Scientist: The target is a bacterial resolvase domain: MARIGYARVSSVGQSLGTQIAKLAACDKIYQETQSGTTAKRPQLAACLEYLREGDTLVVTRLDRLARSTYHLCQIAAELTRKQVDLHVLDQQINTHDATGRLVFHMLGAIAQFETELRAERQMDGIRLGSRLWET

The starting nanobody, numbered sequentially along its chain, is: QVQLVESGGGLVQAGGSLRLSCAASGFIFSTAFMHWYRQAPGKEREWVAAIDSGGGGTHYADSVKGRFTISRDNAKNTVYLQMNSLKPEDTAVYYCNVAVLQDDGTYDIYWGQGTQVTVSA

All structures and binding effects here are computed, not measured.

Do the binder swaps p.Asp52Ala in CDR2 and p.Tyr107Phe in CDR3 improve complementarity? Asp52 grazes target Gly17. Tyr107 rests against target Ile20, Ile29 and Gln31, hydrogen-bonds to Gln31 and pairs backbones with Ile29.

Colleague: No, predicted binding worsens greatly, and no reliable pose emerges. Phenylalanine lacks tyrosine's hydroxyl and alanine removes a charge, but their effects can't be separated here. The starting nanobody remains the template, our best design so far.

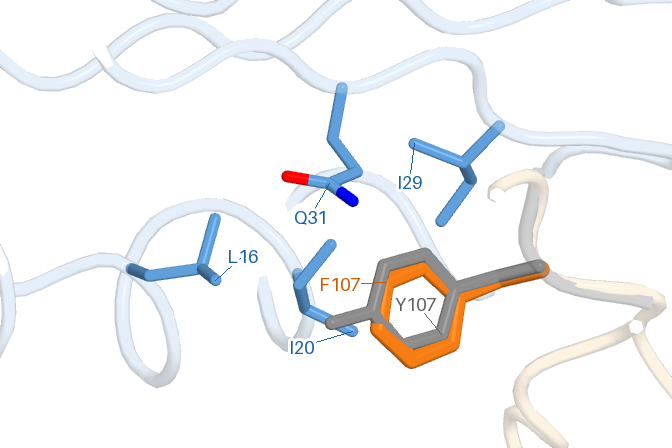
The p.Tyr107Phe swap, old side chain gray and new orange, with target Leu16, Ile20, Ile29 and Gln31 in blue. The close-ups each come from a single predicted structure, whose polar contacts are dashed; the discussion ignores those that don't recur across predictions.

Scientist: Is the nanobody predicted to bind better with p.His59Phe, p.Asn97Ser, p.Thr106Ser and p.Tyr107Asn? His59 in CDR2 brushes target Thr18. In CDR3, Asn97 hydrogen-bonds to the target's Ala24 backbone, while Thr106 bonds to target Lys28 and lies against Tyr30.

Colleague: No, it is predicted to bind far worse, with no dependable placement. Shorter side chains at 97 and 107 may fail to reach their partners.

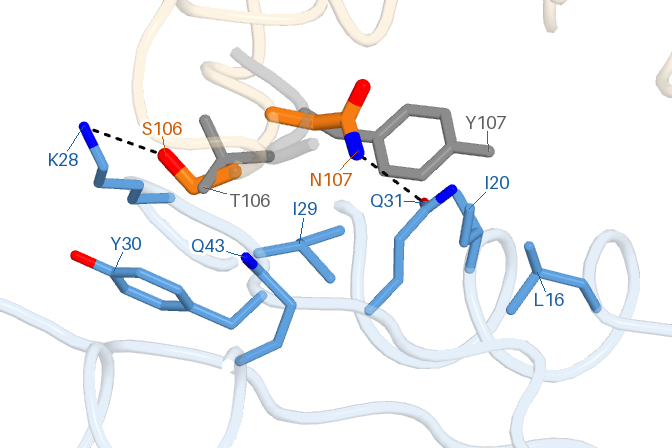
The p.Tyr107Asn and p.Thr106Ser swaps near target Ile20, Lys28, Ile29 and Tyr30.

Scientist: Could p.His35Phe, p.His59Ser, p.Gly105Glu and p.Tyr107Lys boost modelled binding? His35 in CDR1 sits against Ala21 and Ala24 of the target helix, and Gly105 in CDR3 skims target Gln31 and Gln43.

Colleague: No, they are expected to reduce it sharply, and the pose is uncertain. Lysine at 107 would bring a charge beside the target's nonpolar isoleucines, one plausible cost among several.

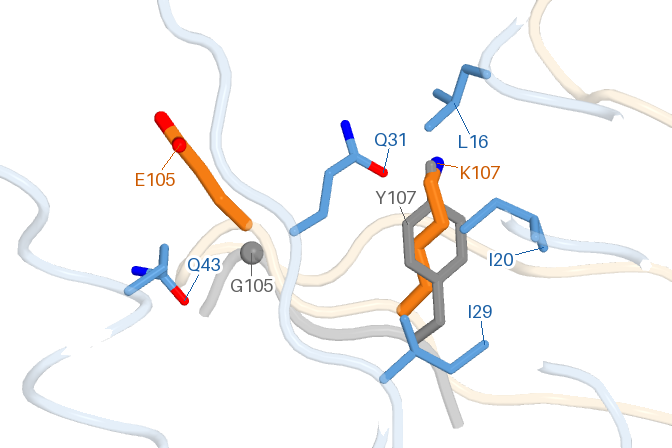
The p.Tyr107Lys and p.Gly105Glu swaps near target Ile20, Ile29, Gln31 and Gln43.

Scientist: Is a design with p.Tyr107Phe and p.Asp108Glu expected to be worse at binding than the template? Asp108, beside Tyr107 in CDR3, forms a salt bridge with target Lys28.

Colleague: No, it's predicted to be better, and becomes the template. Phe107 loses the Gln31 hydrogen bond but keeps its packing and backbone pairing, and adds target Leu16. Glu108 keeps the salt bridge and also lies along Lys28. Binder Gly105 gains a backbone hydrogen bond to Gln31, while framework Trp47 and Trp111 lose their packing against target Lys22 and Ala25, respectively.

A plain aromatic ring plausibly suits this nonpolar patch. Since Phe107 is tolerated here, the first design probably suffers from Ala52, or from lacking Glu108.

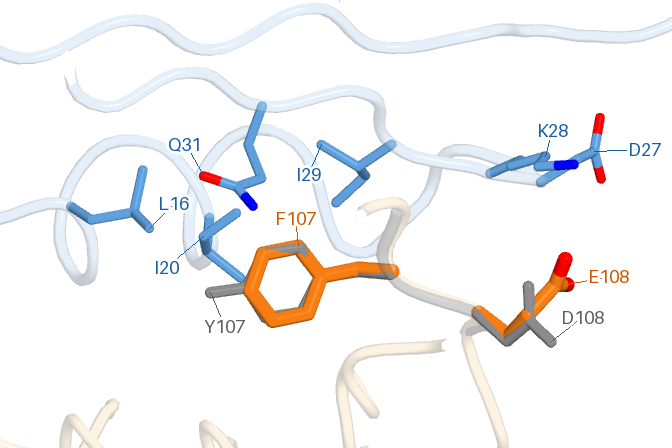
The p.Tyr107Phe and p.Asp108Glu swaps with target Leu16, Ile20, Lys28 and Ile29.

Scientist: I'm curious whether a design with p.His59Arg and p.Ile109Tyr is expected to hold the target more firmly. His59 lightly touches target Gly17 and Thr18, and Ile109 in CDR3 nestles against target Ala24, Asp27 and Ile29.

Colleague: No, much less firmly in the prediction, which gives no trustworthy pose. Tyrosine may be too bulky where the target's helix meets its strand, though the added arginine could also matter.

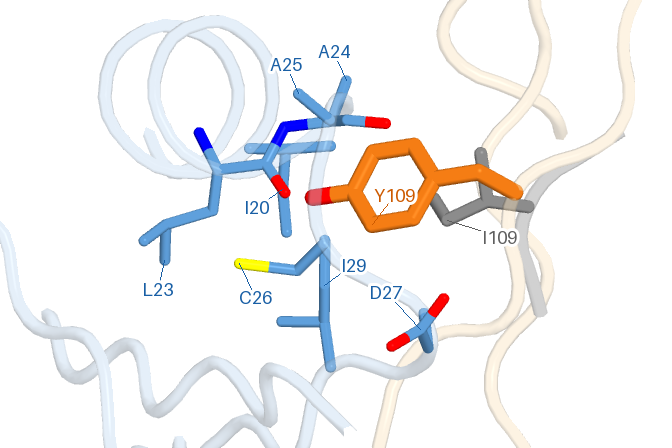
The p.Ile109Tyr swap, laid onto the template's pose, near target Ala24, Asp27 and Ile29.

Scientist: Do p.Phe107Val and p.Glu108Tyr improve the fit? They replace the ring covering target Leu16, Ile20 and Ile29, and the acid paired with target Lys28.

Colleague: No, computed binding worsens greatly. With no settled pose, I can only infer that valine covers too little of the patch, or that losing the charge is costly.

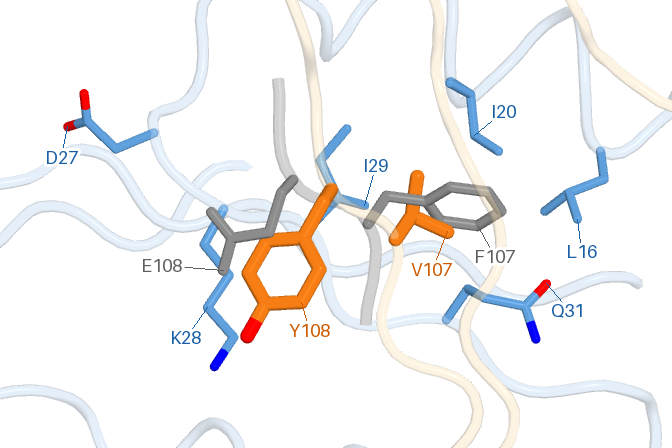
The p.Phe107Val and p.Glu108Tyr swaps beside target Leu16, Ile20, Lys28 and Ile29.

Scientist: Is computed binding better with p.Ala32Gly and p.Phe33Tyr in CDR1? Ala32 has no steady partner, and Phe33 leans on target Gly17 and Ile20.

Colleague: Yes, predicted binding is better, and both swaps enter the template. Tyr33 touches the same residues, and Gly32 makes no lasting contact, so the contacts don't explain the gain.

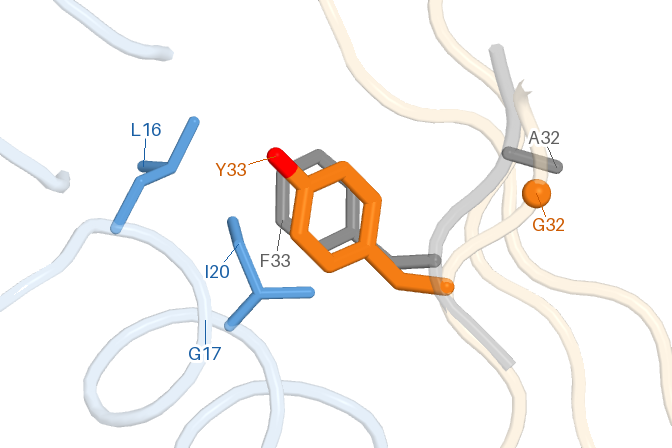
The p.Phe33Tyr and p.Ala32Gly swaps with target Leu16, Gly17 and Ile20.

Scientist: Could p.Tyr33Glu, p.His35Met, p.Ala50Phe and p.Phe107Val strengthen predicted binding? Tyr33, His35 and Phe107 all lie against the target helix, and Ala50 in CDR2 just reaches its Ala21.

Colleague: No, binding is expected to fall steeply, and the placement is unreliable. Removing those rings probably strips packing from the helix. Both designs containing Val107 fare badly, though neither isolates it.

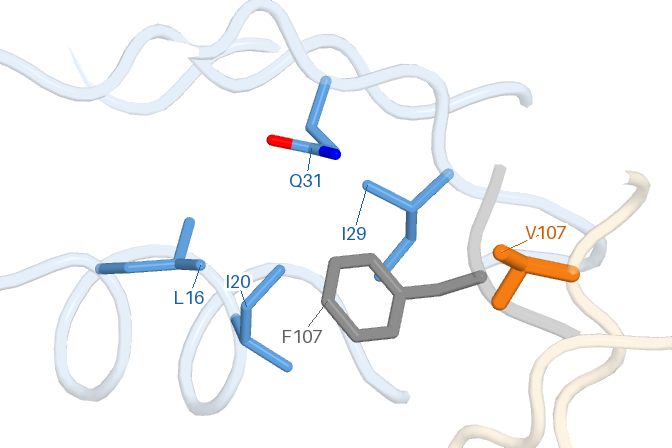
The p.Phe107Val swap, laid onto the template's pose, with target Leu16, Ile20, Ile29 and Gln31.

Scientist: Is a design with p.Asp52Asn and p.Asn97Arg worse than the template? Asp52 brushes target Ser15 and Gly17, and Asn97 bonds to the target's Ala24 backbone.

Colleague: Yes, far worse by prediction, without a convincing pose. Arginine can donate hydrogen bonds, but may be too long for the space asparagine occupies. Losing Asp52 is again a suspect.

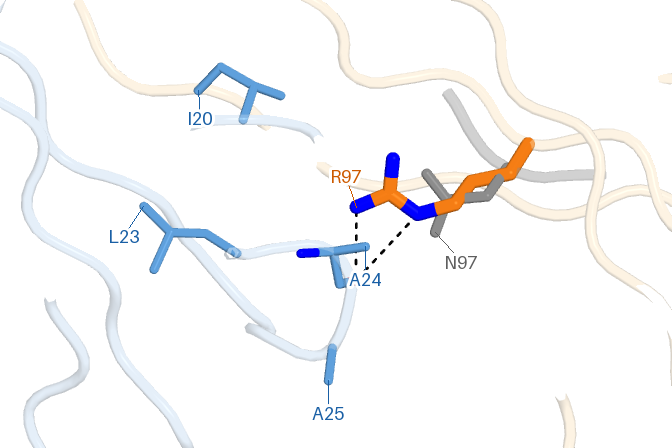
The p.Asn97Arg swap near target Ile20, Leu23, Ala24 and Ala25.

Scientist: I wonder whether p.Asp104Glu, p.Phe107Trp, p.Glu108Asp and p.Ile109Gly, all in CDR3, give a firmer predicted hold. In this template, Asp104 grazes target Gln43 and Glu108 only skims target Lys28, while Phe107 and Ile109 both press on target Ile29.

Colleague: No, the modelled hold is much weaker, with no clear pose. Glycine removes the packing side chain at 109 and may loosen the loop, while tryptophan might crowd its patch.

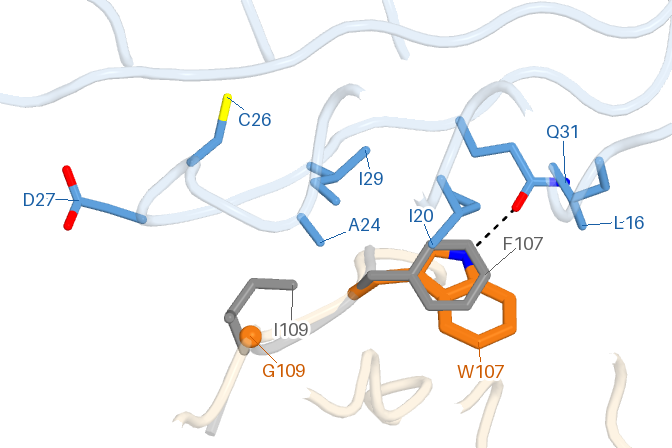
The p.Phe107Trp and p.Ile109Gly swaps with target Ile20, Ala24, Asp27 and Ile29.

Scientist: Do p.His59Ile, p.Ala99Gln, p.Glu108Asn and p.Ile109Gly improve complementarity? His59 skirts target Ser15, Gly17 and Thr18, and Ala99 in CDR3 just meets target Ile20. Glu108 and Ile109 sit as before.

Colleague: No, predicted binding worsens markedly, and the arrangement is unresolved. Gly109 recurs, hinting that nonpolar bulk matters there, although the other swaps may contribute.

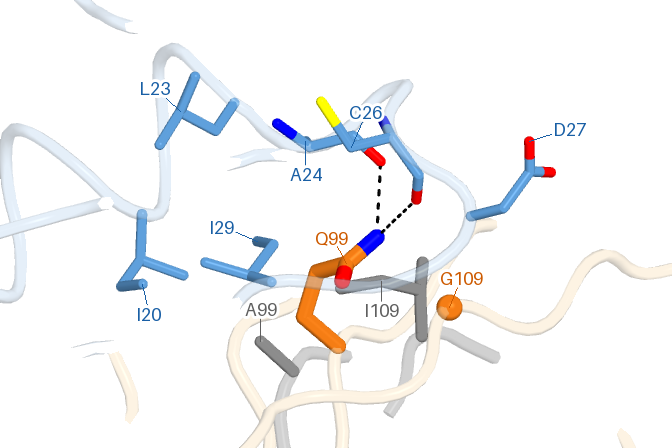
The p.Ala99Gln and p.Ile109Gly swaps near target Ile20, Ala24 and Ile29.

Scientist: Is the nanobody expected to bind better with p.Asn97Thr and p.Gly105Phe? Asn97 bonds to target Ala24, and Gly105's backbone bonds to target Gln31.

Colleague: No, computed binding is far worse, with no credible pose. Threonine may not reach the Ala24 backbone, and phenylalanine may restrict a loop shape that glycine allows.

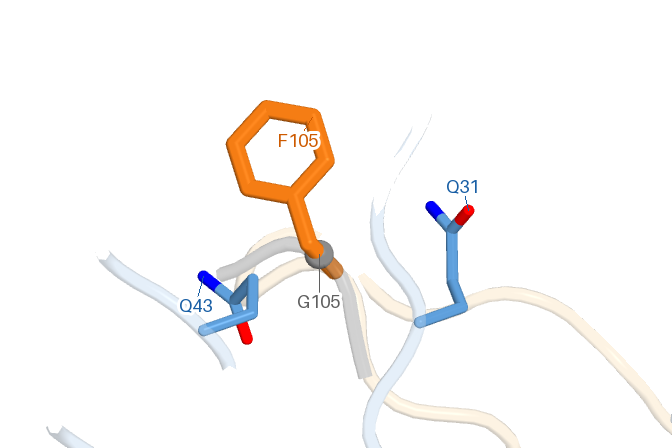
The p.Gly105Phe swap beside target Gln31 and Gln43.

Scientist: Could p.Ala50Leu, p.Asn97Ala, p.Gly105Phe and p.Ile109Leu raise computed affinity? They alter those same hydrogen-bonding positions, plus Ala50 near target Ala21 and Ile109 against target Ala24, Asp27 and Ile29.

Colleague: No, expected affinity drops a long way, and placement is doubtful. Alanine cannot make Asn97's side-chain hydrogen bond, a likely cost. Whether leucine alone would serve at 109 stays open.

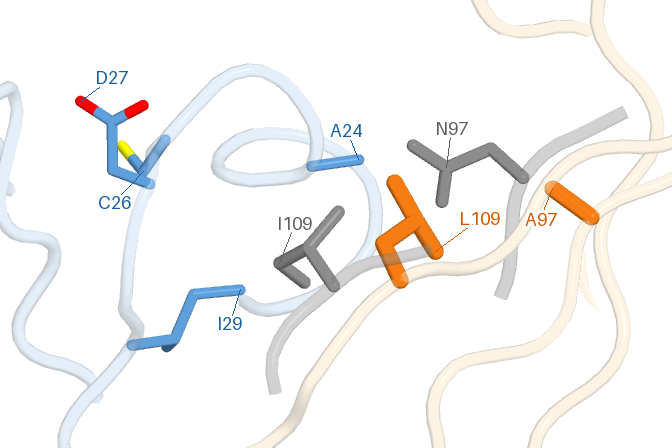
The p.Ile109Leu and p.Asn97Ala swaps with target Ala24, Cys26, Asp27 and Ile29.

Scientist: Is a design with p.His35Leu, p.Ala99Phe, p.Thr106Phe and p.Ile109Tyr worse than the template? His35 and Ile109 meet target Ala24, Ala99 grazes target Ile20, and Thr106 rests on target Lys28 and Tyr30.

Colleague: Yes, it's predicted to be much worse, and no pose is secure. The added aromatic bulk in CDR3 may keep it from lying along the target strand.

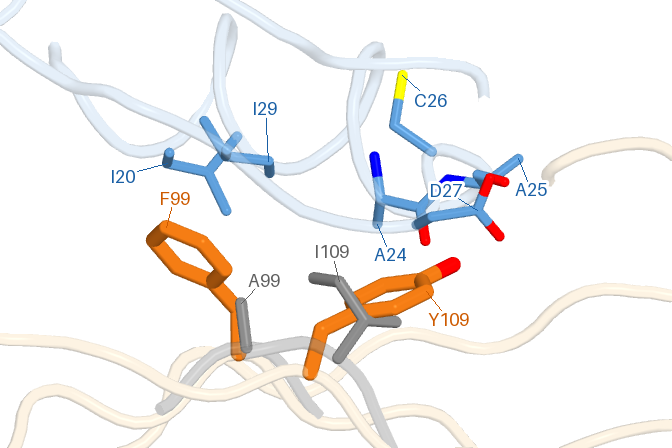
The p.Ile109Tyr and p.Ala99Phe swaps, laid onto the template's pose, near target Ile20, Ala24 and Ile29.

Scientist: I'm curious whether p.Ile28Thr, p.Gly54Ser, p.Val100Ala and p.Glu108Asp are predicted to leave the target bound more firmly. Binder Ile28 in CDR1, Gly54 in CDR2 and Val100 in CDR3 lack steady contacts, and Glu108 barely reaches target Lys28.

Colleague: Yes, more firmly by prediction, and this becomes the template. Asp108 restores the salt bridge, and binder Thr106 regains its hydrogen bond to Lys28. The other new residues make no steady contact, but could act indirectly. The shorter acid seems to engage Lys28 better in this setting, though Glu108 also belongs to an earlier improvement.

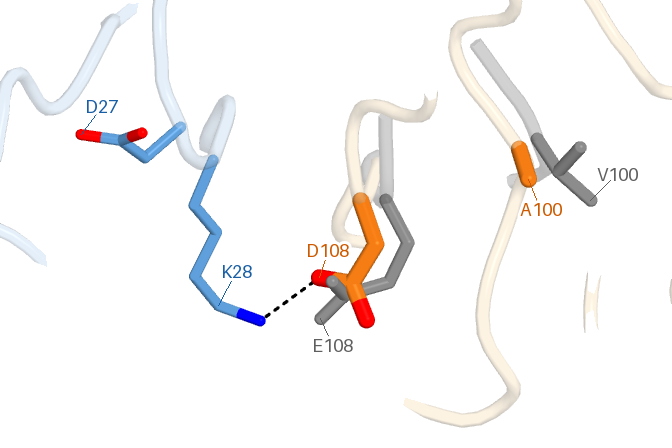
The p.Glu108Asp and p.Val100Ala swaps with target Asp27 and Lys28.

Scientist: Do p.Tyr33His and p.Gly105Tyr improve the fit? Tyr33 covers target Gly17 and Ile20, and Gly105 has its backbone bond to target Gln31.

Colleague: No, modelled binding worsens. His33 keeps Ile20 but loses Gly17. Tyr105 pairs backbones with Gln31 and leans on target Gln43, and binder Asp104 gains a backbone bond to Gln31, but Thr106 loses its bond to target Lys28. The additions apparently don't make up for the losses.

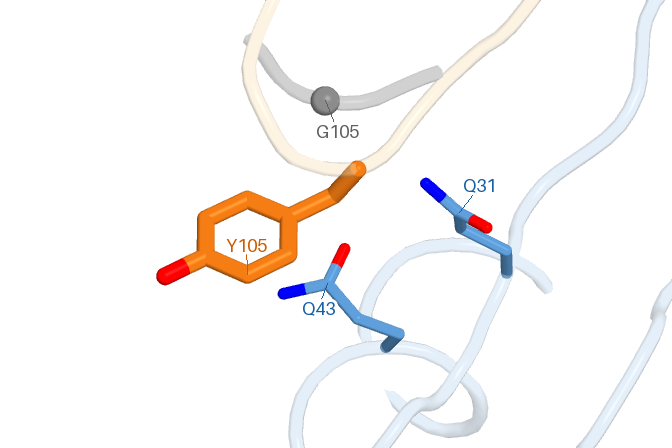
The p.Gly105Tyr swap beside target Gln31 and Gln43.

Scientist: Is modelled binding better with p.Phe107Leu and p.Asp108Glu? Phe107 spans target Leu16, Ile20, Ile29 and Gln31, and Asp108 bridges to target Lys28.

Colleague: No, it's predicted to be worse. Leu107 keeps the backbone pairing and most of the packing but misses Leu16. Glu108 only brushes target Asp27 and Lys28, and the bond from binder Thr106 to Lys28 disappears. Reduced nonpolar coverage and a looser grip on the lysine could each contribute.

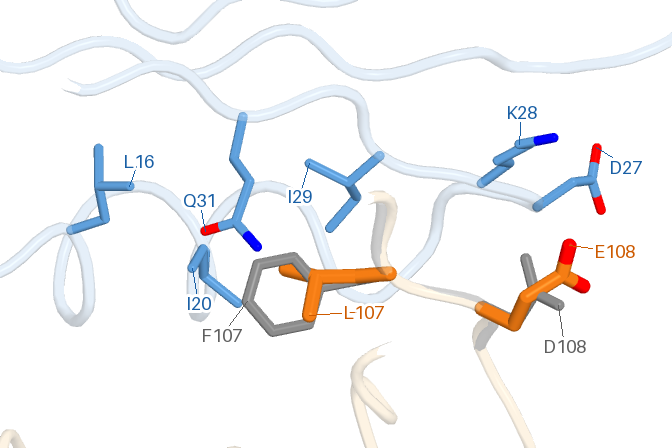
The p.Phe107Leu and p.Asp108Glu swaps with target Leu16, Ile20, Lys28 and Ile29.

Scientist: Could p.Tyr33Phe, p.Asp104Glu, p.Gly105Gln and p.Asp108Arg boost computed binding? Tyr33 lies on target Gly17 and Ile20, Asp104 skims target Lys28 and Gln43, Gly105 bonds to target Gln31, and Asp108 pairs with Lys28.

Colleague: No, they are predicted to reduce it greatly. Phe33 keeps the same contacts, Glu104 and Gln105 make backbone bonds to Gln31, and Gln105 rests against Gln43. However, the salt bridge and Thr106's hydrogen bond to Lys28 both vanish. Putting positive Arg108 beside that lysine is the likeliest cause, though it isn't isolated.

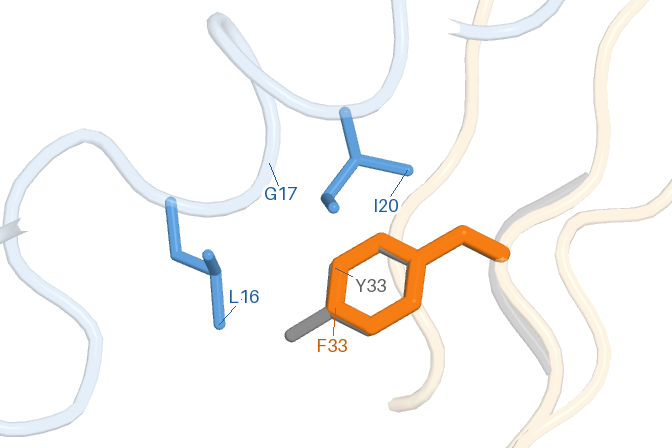
The p.Tyr33Phe swap near target Leu16, Gly17 and Ile20.

Scientist: Which design is best overall?

Colleague: The template carrying p.Ile28Thr, p.Ala32Gly, p.Phe33Tyr, p.Gly54Ser, p.Val100Ala and p.Tyr107Phe, with position 108 back at aspartate. It is predicted to bind far better than the start, with moderate confidence in its interface.

Its sequence is: QVQLVESGGGLVQAGGSLRLSCAASGFTFSTGYMHWYRQAPGKEREWVAAIDSSGGGTHYADSVKGRFTISRDNAKNTVYLQMNSLKPEDTAVYYCNVAALQDDGTFDIYWGQGTQVTVSA

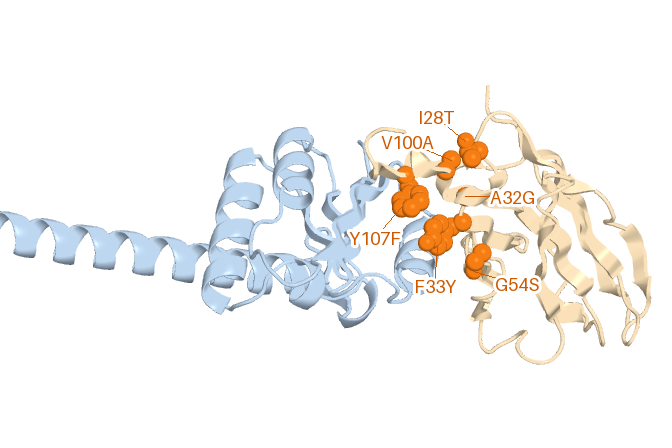
The final complex, target pale blue and binder pale orange, with side chains that differ from the start as orange spheres.

Scientist: What does this target want from a binder?

Colleague: The predictions favor a CDR3 lying along the target strand from Lys28 to Gln31. That means phenylalanine at binder position 107, covering target Leu16, Ile20 and Ile29 while pairing backbones with Ile29, and a medium-sized nonpolar isoleucine at 109. Target Lys28 is best served by an acid at 108, aspartate in the final setting, and by Thr106's hydroxyl.

Against the target helix, they favor an aromatic ring at binder position 33, here tyrosine, with His35 for packing. Framework Tyr37 and CDR3 Asn97 supply hydrogen bonds to the backbone of target Ala21 and Ala24, respectively.

They disfavor small or charged residues at 107, a positive charge at 108, glycine or tyrosine at 109, and replacing Asp52, Asn97 or Gly105. Every design combines swaps, so these preferences are inferences, and extra contacts alone don't ensure better predicted binding.